User: Which surface of the XRE family transcriptional regulator from Enterobacterales does this 91-residue minibinder cover?

Target: MDTFSQRLKQKRLERNMTQAQLADKAGMRQQSIQSIESGVTKRSRFLFELAAALQCDANWLMNGTKRNKAA

Starting binder: SEAEEERADRRFIREVIRDLRRHGTPKSRRLLRRLKRAARRDSPESRRIISRRRRAFEAFLRAMGGRLSREEFLDAVDAFIEVLSGQLEAQ

Computed backbone of the complex, before any changes:
Amino acid sequence: MDTFSQRLKQKRLERNMTQAQLADKAGMRQQSIQSIESGVTKRSRFLFELAAALQCDANWLMNGTKRNKAA
Amino acid sequence: SEAEEERADRRFIREVIRDLRRHGTPKSRRLLRRLKRAARRDSPESRRIISRRRRAFEAFLRAMGGRLSREEFLDAVDAFIEVLSGQLEAQ
Repeated sequence: MDTFSQRLKQKRLERNMTQAQLADKAGMRQQSIQSIESGVTKRSRFLFELAAALQCDANWLMNGTKRNKAA
Repeated sequence: SEAEEERADRRFIREVIRDLRRHGTPKSRRLLRRLKRAARRDSPESRRIISRRRRAFEAFLRAMGGRLSREEFLDAVDAFIEVLSGQLEAQ
């Protein structure tokens, strides 16, 4: 299942970042990244910090692709 | 300073409002109403939340390097309003 947790981890690994490096760049605690990637935290007030740090679309990060508009 | 952040918050809100008005779609009008409602909060905690969320959104826009289409920008504003409203409601 394509979830916020899975998309965050995917993009982080694409950027060759550890959880600690992402946390530092986003101004977050590493534990907060761990909580998202483990599925414990399903939404984050740090969405835009994460999207900026990962240089990715924030709406995609939070909600996934919109191209699954099958009628 | 807090005064500088308040000025930056007001400028940012005005700029977003201007951009939404230029689009002139049903979606942009809905987003405009939601943004105005969210921005109306006036307490020290709400101002700090607004400032932190504004700075994060501006950093995101810079990181994207102006590569957002108009629809992608509106989607980002929608996400911003959701995050801001959720944080303001949680305090």

Advisor: It covers a largely helical patch, where the target's Leu47, Phe48, Ala51, Ala52, Cys56 and Ala58 offer nonpolar surface alongside the polar Arg45, Glu49, Asp57 and Asn59. The binder meets it with helices 3 and 4, gathering its own Phe57, Phe60, Ala79 and Phe80 around target Phe48. All structures and binding effects here are computed, not measured in a laboratory.

User: What does p.Met64Gln do in binder helix 3?

Advisor: It is expected to reduce affinity sharply. Methionine rests against target Cys56, which glutamine only grazes. A polar amide is probably a poor substitute for that hydrophobic contact. The starting sequence remains the working design.

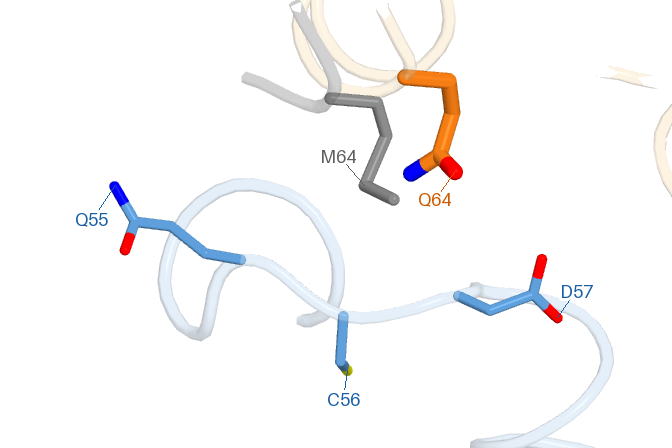
The p.Met64Gln site, with the old side chain gray, the new one orange, and target Gln55, Cys56 and Asp57 blue. Dashes in these pictures mark polar contacts in a single prediction; the text follows the consensus of the predictions, so the two can differ.

User: And p.Phe60Leu, a turn earlier?

Advisor: This is expected to hurt badly. Binder Phe60 spans target Phe48, Ala51, Asp57 and Ala58, whereas the mutant has no reliable modelled placement. Leucine is also hydrophobic, so the ring's size and flat shape may matter.

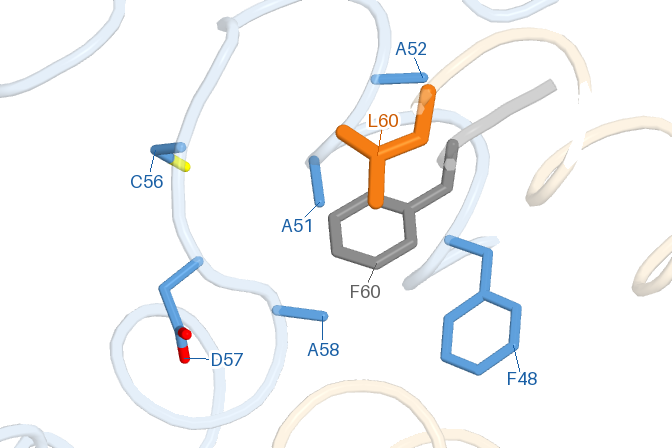
The p.Phe60Leu site with target Phe48, Ala51, Asp57 and Ala58.

User: What about p.Arg67Lys, in the binder loop after helix 3?

Advisor: Affinity is expected to stay about the same. Both side chains are positive and neither makes a lasting target contact. The working design keeps arginine.

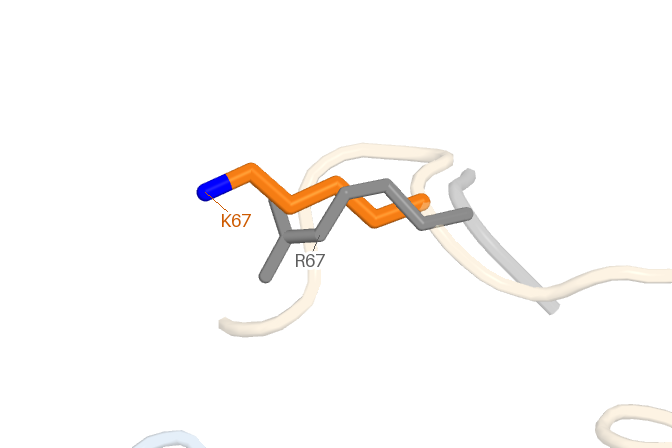
The p.Arg67Lys site, with no target residue near enough to draw.

User: How does a mutant with p.Arg53Glu and p.Phe60Ile fare?

Advisor: The helix 3 pair is expected to reduce affinity greatly. Binder Arg53 hydrogen-bonds to the backbone of target Arg45 and forms a salt bridge with target Glu49, but the mutant cannot be placed with confidence. Glutamate might repel Glu49, and isoleucine might cover less than the ring does; their effects cannot be separated.

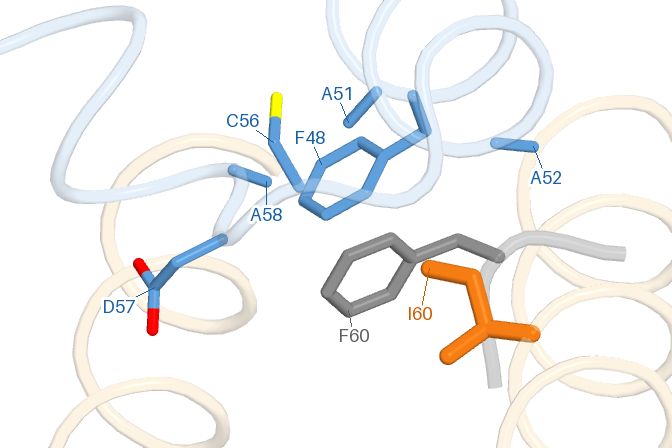
The p.Phe60Ile site, laid onto the earlier design's pose, with target Phe48, Ala51, Asp57 and Ala58.

User: What if p.Ala56Asn in helix 3 comes with p.Gln87Asp in helix 4?

Advisor: Together they are expected to hurt severely. Asn56 keeps alanine's contact with target Glu49 and adds a hydrogen bond, but binder Arg53 loses its salt bridge there. Asp87 gives up glutamine's packing against target Arg45. Binder Val83 also leaves Arg45, and binder Phe60 leaves target Asp57. Either mutation could be responsible.

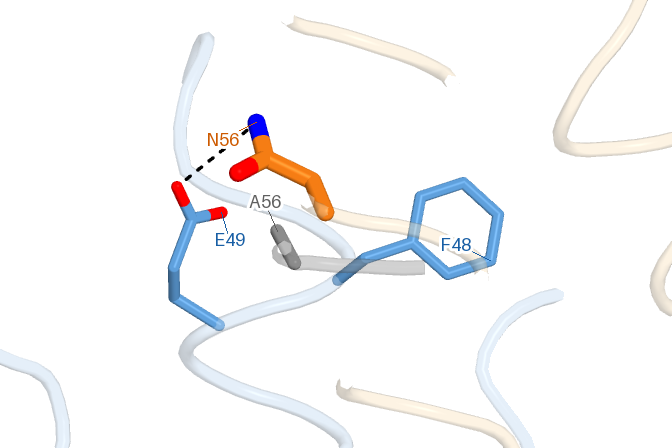
The p.Ala56Asn site with target Phe48 and Glu49.

User: What happens with p.Ala79Leu in helix 4?

Advisor: It is expected to enhance affinity. Alanine meets only target Phe48, while leucine also reaches target Leu47, Ala58 and Asn59, plausibly filling space that a methyl group leaves open. Nearby, binder Val83 shifts from target Arg45 and Leu47 to Phe48. Leu79 joins the working design.

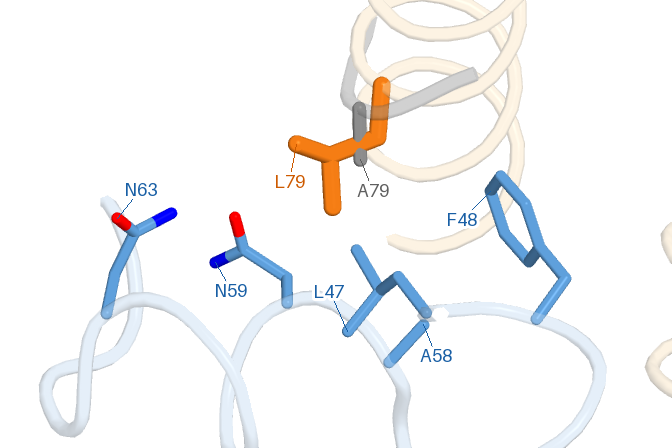
The p.Ala79Leu site with target Leu47, Phe48, Ala58 and Asn59.

User: On that background, what does p.Ala56Glu do?

Advisor: Glutamate is expected to reduce affinity steeply. Binder Ala56 now lies against target Phe48 and Glu49, and the mutant has no dependable binding pose. Added bulk and a negative charge beside Glu49 are both plausible causes.

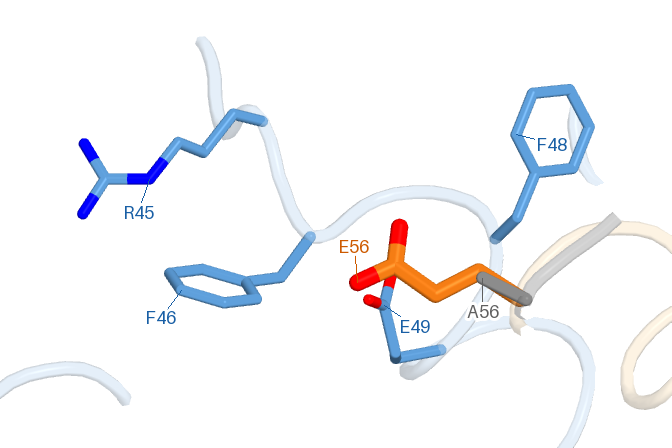
The p.Ala56Glu site, laid onto the earlier design's pose, with target Arg45, Phe46, Phe48 and Glu49.

User: And p.Ala56Ile?

Advisor: This too is expected to hurt greatly. Isoleucine touches the same target residues as alanine, while binder Arg53 loses packing against target Arg45 and binder Glu72 comes near the similarly charged target Asp57. The contacts do not fully explain the loss, though a larger side chain may disturb how the helix sits.

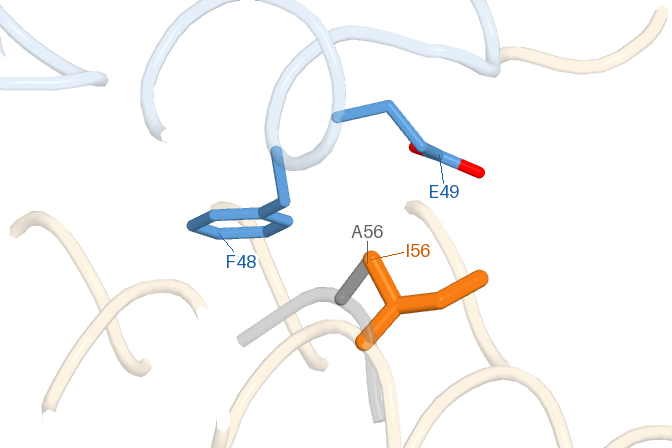
The p.Ala56Ile site with target Phe48 and Glu49.

User: What about p.Phe60Asn with the loop mutation p.Leu68Phe?

Advisor: The combination is expected to reduce affinity drastically. Beforehand, binder Phe60 covers the patch around target Phe48 and binder Leu68 just brushes target Asp57; afterwards, the binder's placement is uncertain. Losing the ring at 60 is a plausible cause, but Phe68 may contribute.

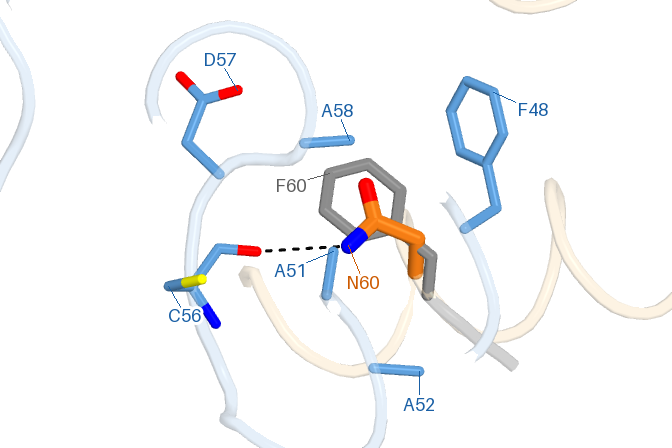
The p.Phe60Asn site with target Phe48, Ala51, Asp57 and Ala58.

User: How does p.Ala90Gln fare, at the end of helix 4?

Advisor: It is expected to make little difference. Alanine skims target Arg43, and glutamine skims target Thr41 and Arg43, apparently too lightly to matter. Ala90 stays.

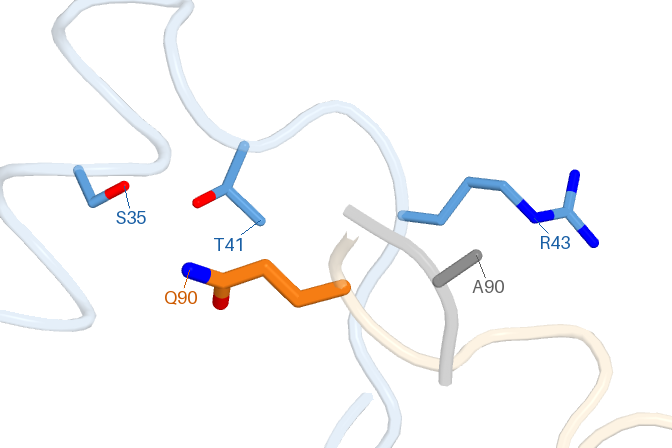
The p.Ala90Gln site with target Ser35, Thr41 and Arg43.

User: What does p.Leu79Tyr do?

Advisor: Tyrosine is expected to hurt badly. Leucine fits among target Leu47, Phe48, Ala58 and Asn59, but the mutant yields no trustworthy pose. The space that accommodates leucine may be too tight for a long, rigid ring with a polar tip.

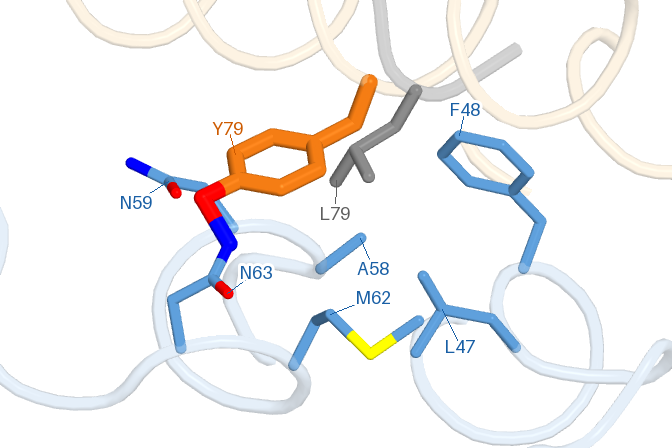
The p.Leu79Tyr site with target Leu47, Phe48, Ala58, Asn59 and Met62.

User: And p.Ala63Gln in helix 3?

Advisor: That mutation is expected to reduce affinity substantially. Alanine sits against target Ala52 and Gln55, and glutamine retains only Gln55. A methyl group probably allows a close approach to Ala52 that a longer polar side chain cannot.

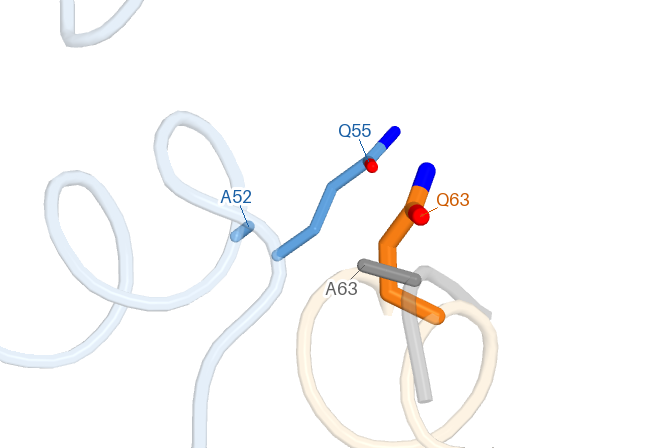
The p.Ala63Gln site with target Ala52 and Gln55.

User: What comes of p.Ala76Asn in helix 4?

Advisor: Asparagine is expected to help. Where alanine hardly reaches target Phe48, the new residue hydrogen-bonds to target Asp57 and the backbone of target Asn59. An amide can both donate and accept hydrogen bonds, which likely suits this polar edge. Binder Leu79 also gains contact with target Met62. The working design now carries Asn76 and Leu79.

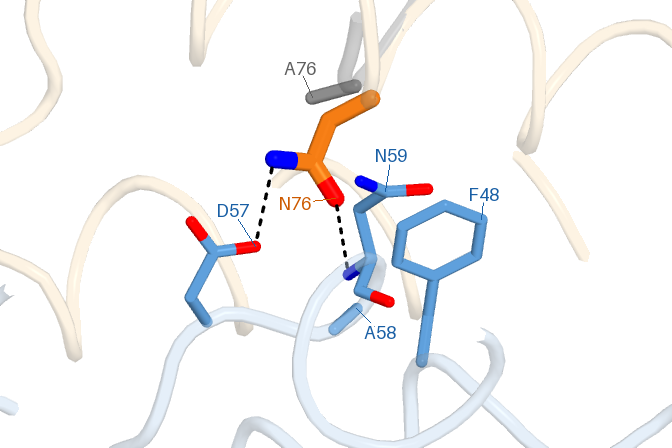
The p.Ala76Asn site with target Phe48, Asp57, Ala58 and Asn59.

User: How about p.Phe60Asp?

Advisor: It is expected to hurt severely. The ring's contacts with target Phe48, Ala51, Asp57 and Ala58 give way to an uncertain pose. Aspartate presumably covers too little of this mostly nonpolar patch and brings negative charge near Asp57.

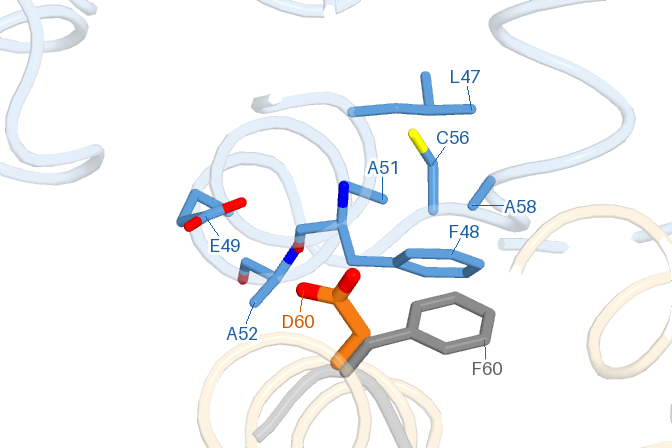
The p.Phe60Asp site, laid onto the earlier design's pose, with target Phe48, Ala51, Cys56 and Ala58.

User: What if p.Arg53Gln accompanies p.Arg70Glu in helix 4?

Advisor: This pair is expected to enhance affinity. Binder Arg53 forms a salt bridge with target Glu49 but also lies against the positive target Arg45. Neutral Gln53 gives up both and hydrogen-bonds to the Arg45 backbone. Binder Gln87 gains packing and a backbone hydrogen bond with that arginine too, although binder Asp75, Val83 and Leu88 lose contacts. Relief of repulsion may contribute. Position 70 has no persistent target contact either way, but its charge reversal could act at a distance, so neither mutation gets sole credit. Both enter the working design.

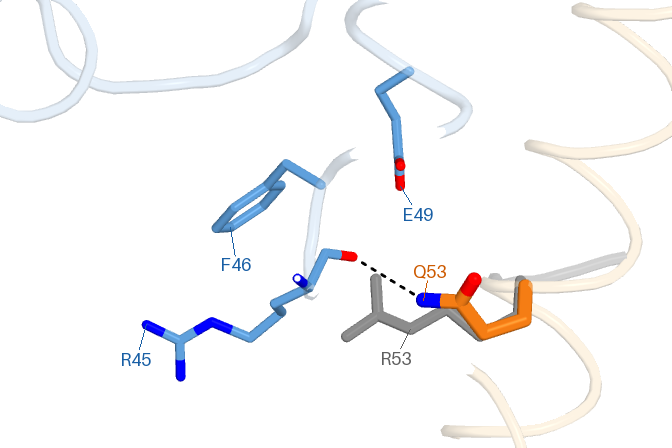
The p.Arg53Gln site with target Arg45, Phe46 and Glu49.

User: What does p.Phe80Gly do in helix 4?

Advisor: It is expected to leave affinity roughly unchanged. The ring leans on target Phe48, which glycine scarcely reaches, and binder Leu68 loses contact with target Asp57. The contacts do not explain why this costs so little. Phe80 is retained.

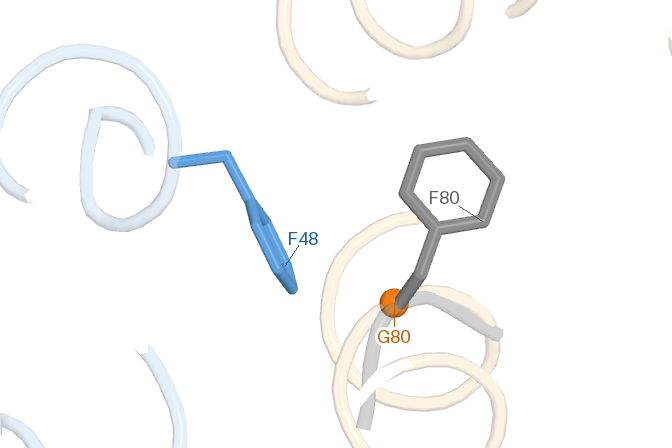
The p.Phe80Gly site with target Phe48.

User: And p.Phe57Tyr in helix 3?

Advisor: No appreciable change is expected. Either ring rests against target Phe48, and the added hydroxyl seems to be tolerated. The working design keeps Phe57.

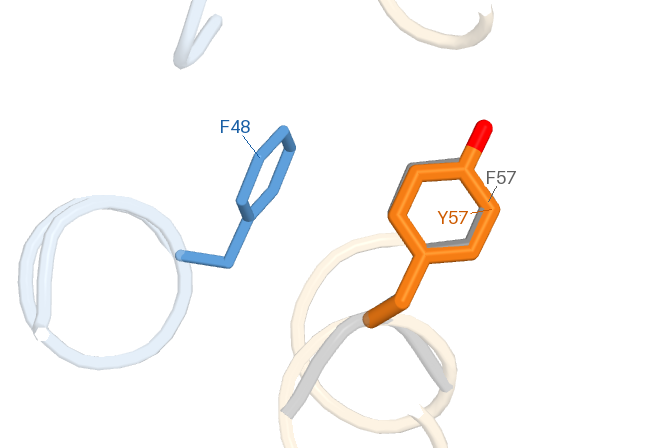
The p.Phe57Tyr site with target Phe48.

User: Which design comes out best overall?

Advisor: The one carrying p.Arg53Gln, p.Arg70Glu, p.Ala76Asn and p.Ala79Leu. Together these are expected to enhance affinity greatly over the start, and the interface is predicted with confidence.

Final binder: SEAEEERADRRFIREVIRDLRRHGTPKSRRLLRRLKRAARRDSPESRRIISRQRRAFEAFLRAMGGRLSEEEFLDNVDLFIEVLSGQLEAQ

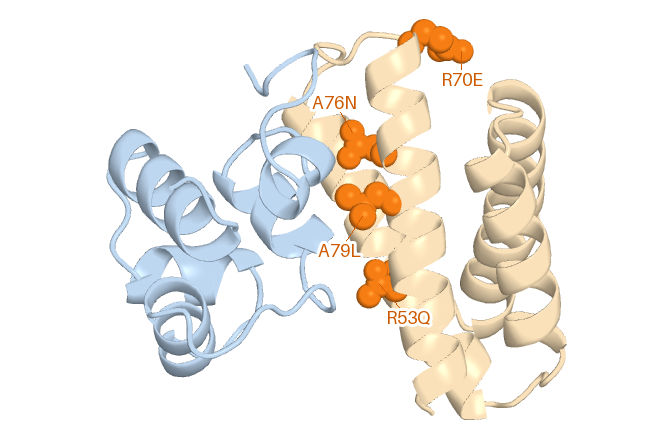
The whole final complex, with the target pale blue, the binder pale orange, and side chains that differ from the start as orange spheres.

User: So what does this target want from a binder?

Advisor: The predictions favor closely fitted hydrophobic side chains around target Phe48 and Ala58: phenylalanine at binder position 60, leucine over alanine or tyrosine at 79, and methionine at 64 against target Cys56. They favor small alanines at binder positions 56 and 63, where helix 3 appears to lie close to the target. Binder positions 57 and 80 are more forgiving, accepting tyrosine and glycine respectively.

At the polar edges, they favor neutral amides: binder Asn76 facing target Asp57 and Asn59, and binder Gln53 and Gln87 at the backbone of target Arg45, though Gln53 is supported only together with binder Glu70. They argue against replacing the binder's ring at 60 with an aliphatic or polar side chain, enlarging 56 or 63, putting an amide at 64, or placing acidic residues beside target Glu49.